# Nanobody contacts with a Staphylococcus XRE family regulator

Target, an XRE family transcriptional regulator from Staphylococcus (possibly a single domain of it): MNGINDVKKTLQLLLESDITSYQIEKETRVSRAKIGRLRNGKNKIEDLTLDTAEKLYNYQKELEKDESKD

Starting binder, a nanobody (VHH): QVQLQESGGGLVQPGGSLRLSCAASGTLSSISLIGWYRQAPGKERELVASITRRGRANYAESVEGRFTISRDNVKNTLYLQMNSLKPEDTAMYYCRDIYGKSWGQGTQVTVSS

Predicted starting complex, target first:
């Protein structure tokens, strides 16, 4: 499904970012330990619950939004 | 704080090609996610393509297969190769340091016969 590929690609952008795992936890309520395991390859994006994936996906999409439109 | 300047826009016929450039004043390799947005008249800016420091590229569905984003960290320049251009690609194109929330000033692309 193209939607699943979009989620995976979007999460990969966030995981590759310089945003600290602490900041991601603060904004998404996904634990920084879980973020760390994703970043070091001990856990796979494909194995996330839909709830966790959605939280991370929405955060990355919010970061991509144009916030300077005024 | 990175300053960004776009260039390479212009008038082109449908089916033509253009290559946009975005020069970064600082070190491009320090930007973890940089991308191209576009804004057509009367519409909101939309993300067209993005690329990570490691070279992972993502594209909007409307341009996938026609546009290629790339970065040259030695020259501190981001590129957007636009092929098979259509009238609906007409827009002001901006580069953006996505997480740093810095924008360039834009370059106009007009696709018209």
């Amino acid at each position: 499904m193209n939607g699943i590929n979009d989620v995976k690609k979007t999460l990969q952008l966030l995981l590759e970012s310089d945003i600290t795992s602490y900041q991601i936890e603060k904004e998404t309520r996904v634990s920084r330990a879980k973020i760390g395991r994703l970043r070091n390859g001990k856990n796979k994006i494909e194995d996330l619950t839909l709830d966790t994936a959605e939280k991370l996906y929405n955060y990355q999409k919010e970061l991509e939004k144009d916030e300077s439109k005024d | 704080q990175v300053q960004l300047q776009e260039s390479g826009g212009g008038l082109v016929q449908p089916g033509g090609s253009l290559r946009l450039s975005c020069a970064a004043s600082g070190t491009l390799s320090s930007i973890s996610l940089i991308g191209w947005y576009r804004q057509a008249p009367g519409k909101e800016r939309e993300l067209v393509a993005s690329i990570t420091r490691r070279g992972r590229a993502n594209y909007a569905e409307s341009v996938e297969g026609r546009f290629t984003i790339s970065r040259d960290n030695v020259k501190n320049t981001l590129y957007l190769q636009m092929n098979s251009l259509k009238p609906e690609d007409t827009a002001m194109y901006y580069c953006r340091d996505i997480y740093g929330k810095s924008w360039g000033q834009g370059t106009q692309v007009t696709v018209s016969s």

Residues are numbered sequentially along each chain, not by an antibody scheme. The site spans a target helix carrying K9, Q12, L13 and E16, the following loop (S17 to I19), and a C-terminal stretch from helical Q60 into the loop at D66. The binder's CDR1 and CDR2 face the first helix and loop, its framework meets the C-terminal stretch, and CDR3 touches both.

All structures and outcomes here are model predictions, untested by experiment. Each round changes the reference, meaning the best design so far, and is compared with it.

## The L13 patch and the C-terminal backbone

Round 1. L33M+Y99V in the binder produces looser predicted binding than the reference, here the starting design. The variant has no reliable pose. In the reference, CDR1's L33 rests on target L13, while CDR3's Y99 packs against target S17, I19, Q60 and L63 and hydrogen-bonds to Q60 and the L13 backbone. Valine lacks that reach and the hydroxyl, a plausible cost, though methionine may contribute.

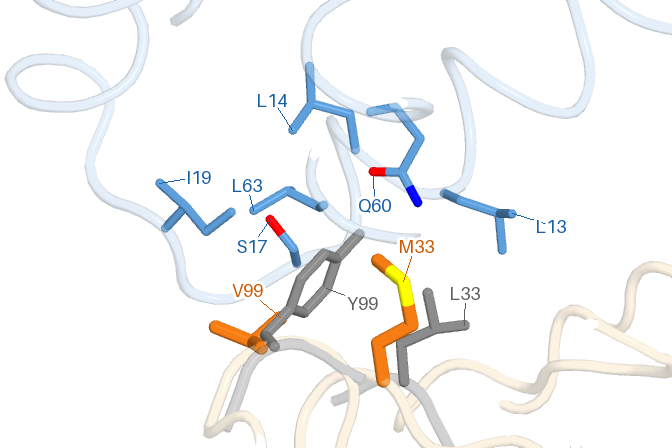
L33M+Y99V near target L13, I19, Q60 and L63, with old side chains gray, new ones orange and target residues blue. Dashes in these pictures mark polar contacts in a single prediction; the text follows the consensus of the predictions, so the two can differ.

Round 2. Predicted affinity for the R56G+R96W variant goes down sharply, and its placement is uncertain. Glycine removes the CDR2 side chain that packs on target Q12 and forms a salt bridge with E16. Tryptophan replaces the CDR3 arginine that hydrogen-bonds to the backbone of target E64 and K65. Either loss could matter.

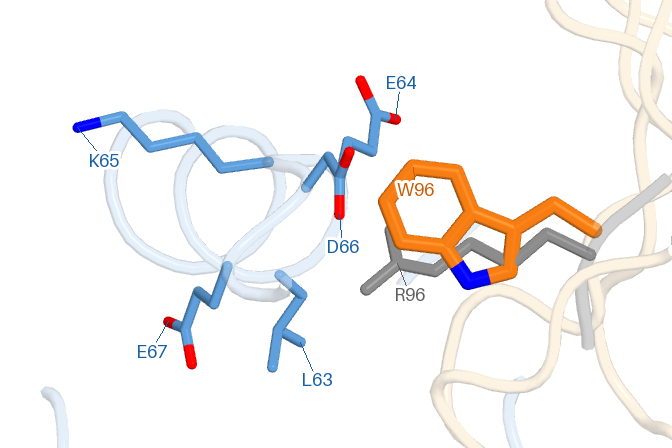
R96W beside the target stretch from L63 to E67.

## Around the target's E16 and E64

Round 3. Summary for R56N: a neutral change in predicted binding, so the reference stays. Asparagine gives up the salt bridge and packing but hydrogen-bonds to target E16, and binder T52 gains packing on E16. A neutral polar partner appears sufficient here.

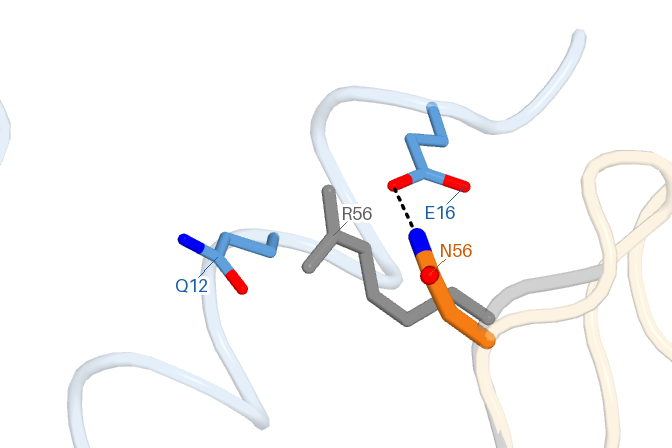
R56N with target Q12 and E16.

Round 4. I98H seems, in the model, to diminish affinity greatly. CDR3's I98 packs against target E64, and no dependable pose emerges with histidine. This isolated change suggests that the spot suits a branched aliphatic side chain better than a polar ring.

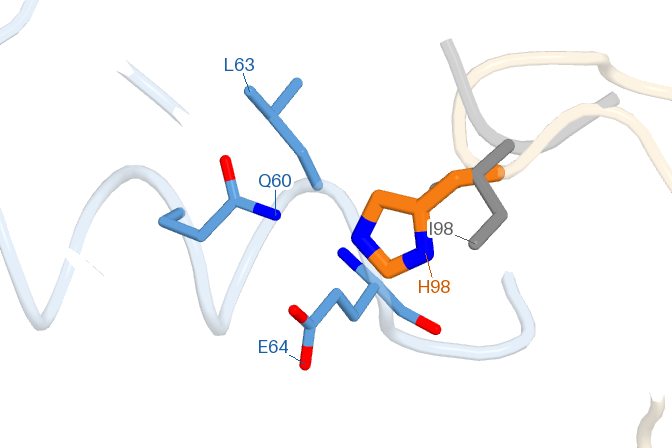
I98H laid onto the reference pose, near target Q60, L63 and E64.

Round 5. Predicted binding of the target after R54K+R56H improves, and this becomes the reference. In CDR2, lysine at 54 only grazes target E16, as arginine did. H56 trades arginine's salt bridge and packing for a hydrogen bond to E16, while binder N58 loses contact with target L13. These contacts do not explain the gain, and neither change can be credited alone.

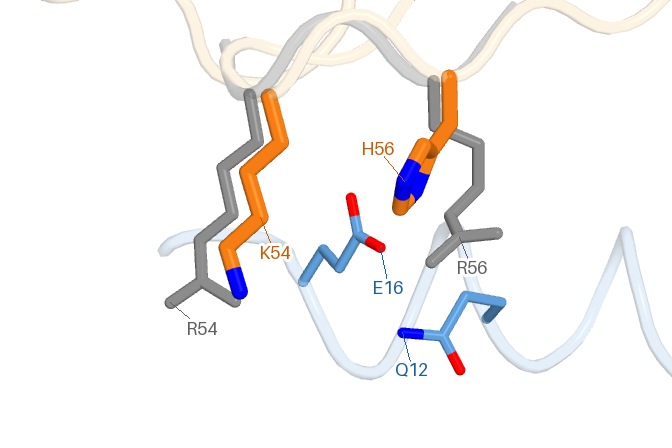
R54K+R56H beside target Q12 and E16.

Round 6. R96N+Y99F, compared with the reference, produces much looser predicted binding, with no trustworthy pose. Asparagine is probably too short for R96's bonds to the target backbone at E64 and K65. Phenylalanine keeps Y99's ring but removes its hydrogen-bonding hydroxyl. Both CDR3 changes may cost polar contacts.

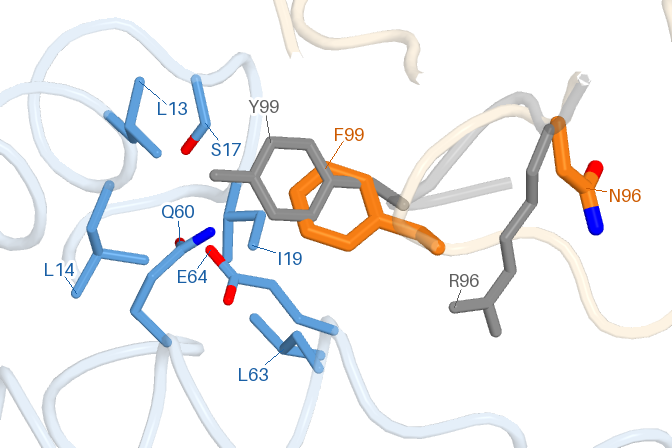
R96N+Y99F laid onto the reference pose, near target L13, Q60, L63 and E64.

## CDR1 and the end of the first helix

Round 7. Predicted affinity for the L33Y variant goes down. Tyrosine keeps leucine's packing on target L13 and adds packing and a hydrogen bond with target E64. Extra contacts therefore do not guarantee a better design. The ring may be an awkward fit, but the contacts do not show why.

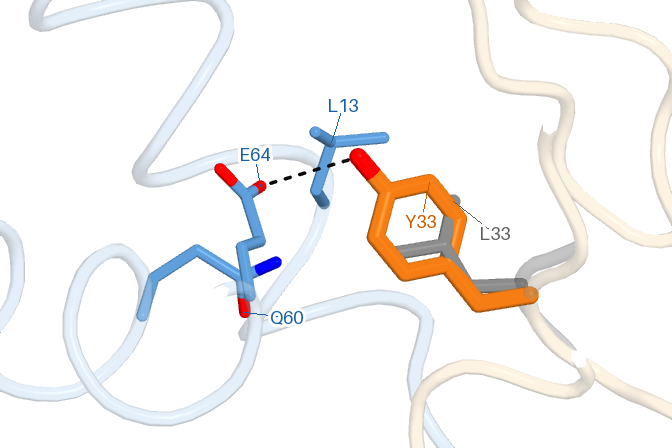
L33Y with target L13, Q60 and E64.

Round 8. Summary for S32I: a large predicted setback. CDR1's S32 lies against target S17, and the isoleucine variant cannot be placed with confidence. A bulky hydrophobic side chain may crowd this polar loop.

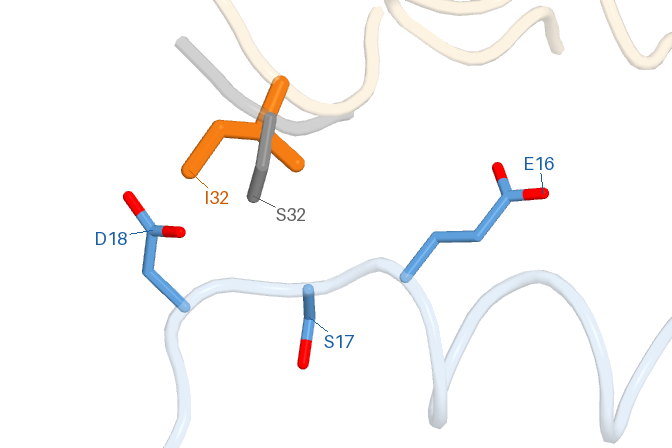
S32I beside target E16, S17 and D18.

Round 9. T52I+Y99R seems to diminish modelled affinity severely, leaving the pose unresolved. CDR2's T52 packs on and hydrogen-bonds to target E16, and isoleucine's side chain cannot make that bond. Arginine puts a flexible, charged chain where Y99's ring meets target I19 and L63. Either could be responsible.

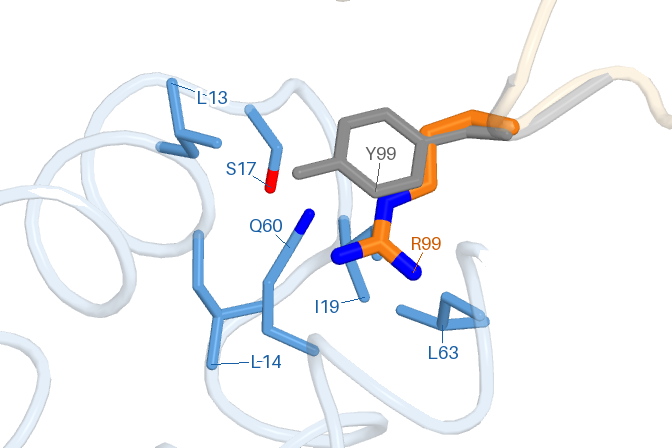
Y99R laid onto the reference pose, among target L13, S17, I19, Q60 and L63.

Round 10. Predicted binding after T52N improves, and the change is carried forward. Asparagine keeps the hydrogen bond to target E16 but packs on L13 instead of E16, while binder N58 picks up packing on target K9. The longer polar side chain apparently serves both the acid and its hydrophobic neighbour.

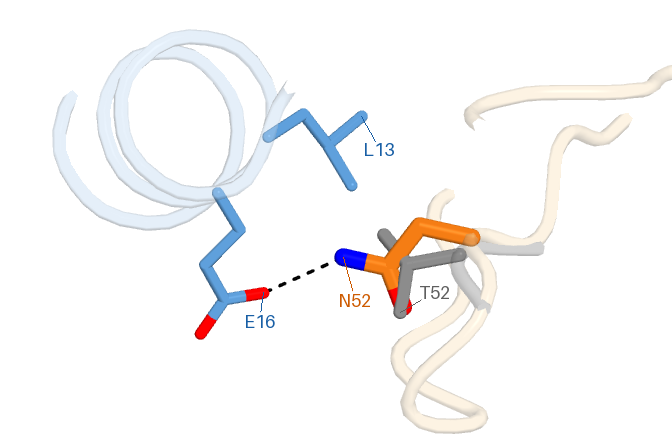
T52N with target L13 and E16.

## L33 and the surrounding loops

Round 11. L33R+N52S produces far looser predicted binding than the reference, and no credible pose. Both original residues pack on target L13. Arginine brings charge to that hydrophobic surface, and serine may be too short to span L13 and E16 as N52 does.

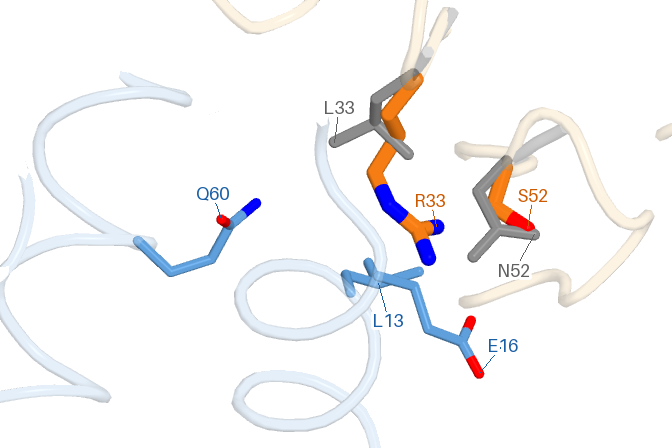
L33R+N52S laid onto the reference pose, near target L13, E16 and Q60.

Round 12. Predicted affinity for the L33I+R53K variant goes down steeply, with its position on the target unclear. Both changes look conservative. However, isoleucine branches nearer the backbone than the leucine on target L13, and lysine may not reproduce the salt bridge from CDR2's R53 to target D18. Shape may matter at either position.

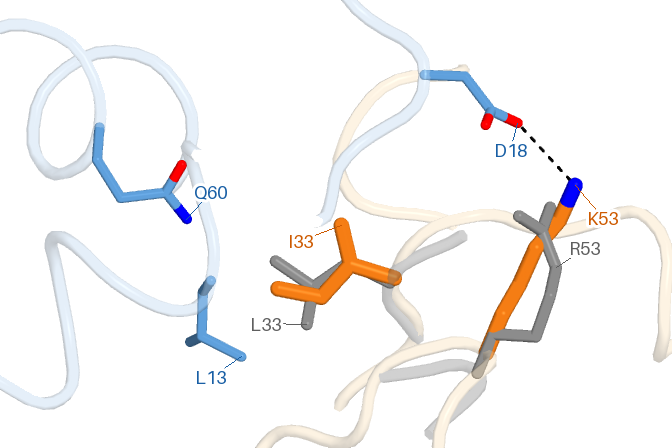
L33I+R53K with target L13, D18 and Q60.

Round 13. Summary for L33Y, now on the reference containing N52: a predicted setback. Tyrosine again packs on target L13 and E64 and hydrogen-bonds to the latter. This time target K9 loses both its packing with binder N58 and its salt bridge with the binder's own framework E64. The larger ring may shift the binder at the expense of distant contacts.

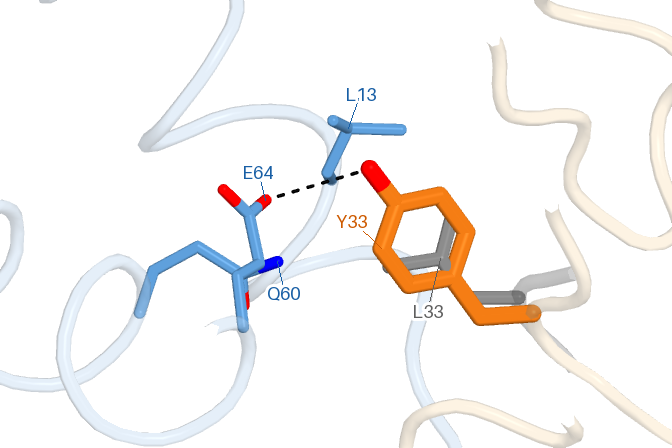
L33Y beside target L13, Q60 and E64.

Round 14. A57S+Y99F seems to diminish predicted affinity greatly, and the model settles on no convincing pose. CDR2's A57 hardly reaches target K9, whereas Y99 hydrogen-bonds to Q60 and the L13 backbone. The missing hydroxyl is the likelier cause, consistent with round 6, although Y99F is never tested alone.

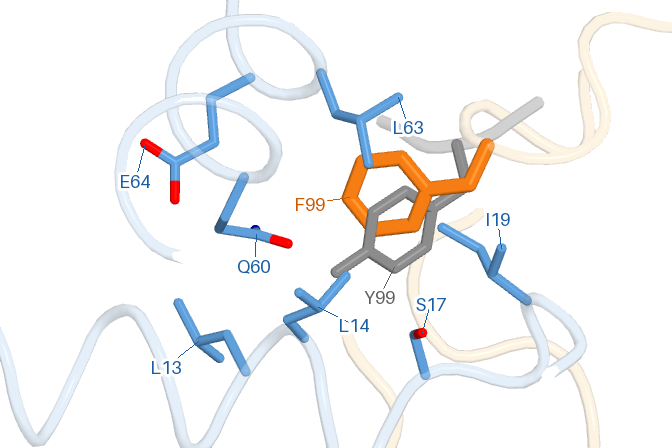
Y99F among target L13, S17, I19, Q60 and L63.

## CDR2 along the first helix

Round 15. Predicted binding after S50L+H56S deteriorates. CDR2's S50 only brushes target L13, while leucine packs on target L13 and E64. Serine at 56 keeps the bond to E16 but drops the packing and hydrogen bond that H56 makes with Q12 in the current reference.

Elsewhere, binder N58 gains a hydrogen bond to target D6, but I98 loses its packing on target E64, and Y99 its packing on Q60. Leucine may displace CDR3, though the loss at Q12 could also count.

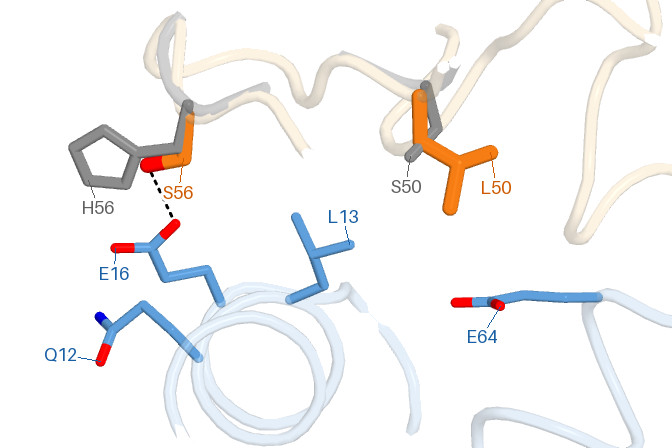
S50L+H56S with target Q12, L13, E16 and E64.

Round 16. S50P+I98V produces much tighter predicted binding than the reference, and replaces it. Proline packs on target L13, which serine scarcely reached, and valine preserves the packing on target E64. Binder N58 gains hydrogen bonds to target D6 and T10, and K101 gains one to the L63 backbone. Compact nonpolar side chains may let the surfaces settle together, but the two contributions cannot be separated.

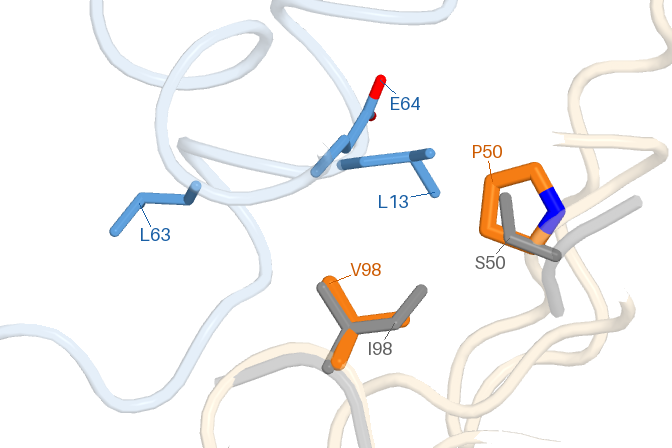
S50P+I98V with target L13, L63 and E64.

Round 17. Predicted affinity for the L33R+N52Y variant goes down sharply, without a reliable pose. Arginine again puts charge beside target L13. Tyrosine is much larger than the asparagine that packs on L13 and bonds to E16, so crowding is also plausible.

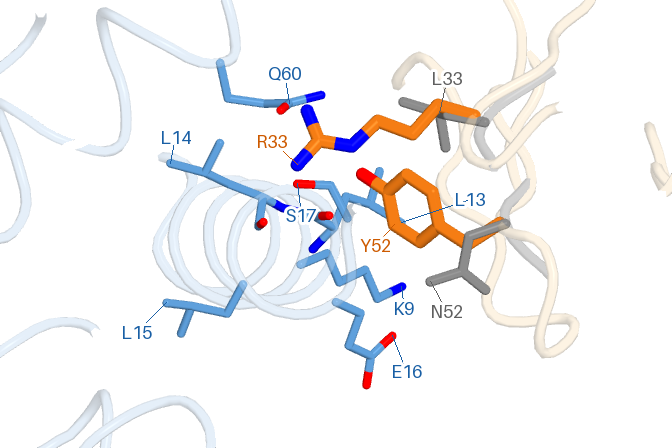
L33R+N52Y laid onto the reference pose, beside target K9, L13, E16 and Q60.

Round 18. Summary for S32L+K54N: a major predicted setback, with the binder's placement in doubt. In the current reference, S32 skims target D18 and K54 packs on E16. Leucine may crowd the loop, as suspected for isoleucine in round 8, while asparagine removes a long cationic side chain from an acidic area.

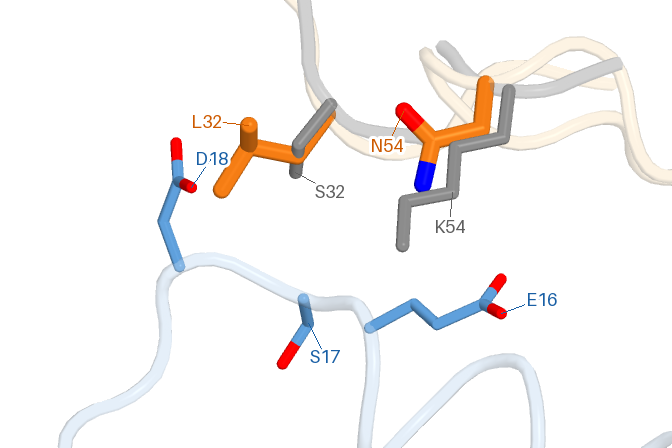
S32L+K54N laid onto the reference pose, near target E16, S17 and D18.

## The whole interface

The best design is the round 16 variant, carrying S50P+T52N+R54K+R56H+I98V. It is predicted to bind far better than the start, and its interface is modelled with confidence.

Final sequence: QVQLQESGGGLVQPGGSLRLSCAASGTLSSISLIGWYRQAPGKERELVAPINRKGHANYAESVEGRFTISRDNVKNTLYLQMNSLKPEDTAMYYCRDVYGKSWGQGTQVTVSS

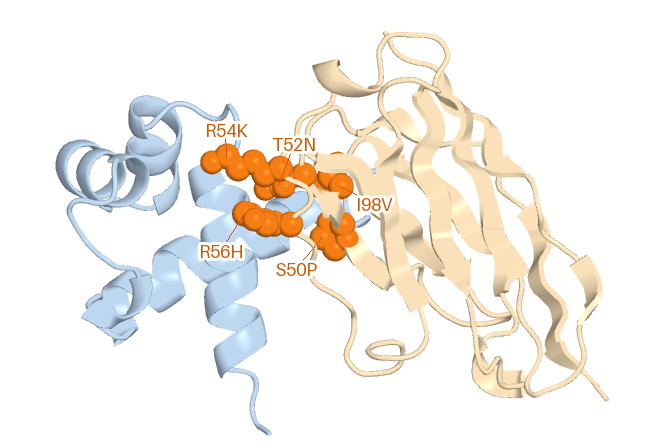
The final complex, with the target pale blue, the binder pale orange and side chains that differ from the start as orange spheres.

The predictions favor modestly sized, uncharged side chains around target L13, supplied by binder L33, P50 and N52. Along the same helix they favor hydrogen-bonding partners: N52 and H56 for target E16, H56 for Q12, and N58 for D6 and T10. A positive charge at 56 appears unnecessary. The best design retains salt bridges from binder R53 to target D18 and from binder E64 to target K9, with K54 against E16.

Between the target's two segments, the predictions favor keeping Y99, whose ring and hydroxyl suit the mixed surface of S17, I19, Q60 and L63. Every variant replacing it fares worse, although each has a second change. Target E64 suits a small branched aliphatic residue at 98, and the backbone from L63 to K65 takes hydrogen bonds from the long side chains of binder K101 and R96. Framework Y37 and L47 meet target E64, and R45 and W103 meet D66, though none of these is varied.

The clearest things to avoid, each predicted to hurt on its own, are isoleucine at 32, tyrosine at 33 and histidine at 98. Paired changes also argue, less directly, against arginine at 33, leucine at 32 or 50, and replacing R96.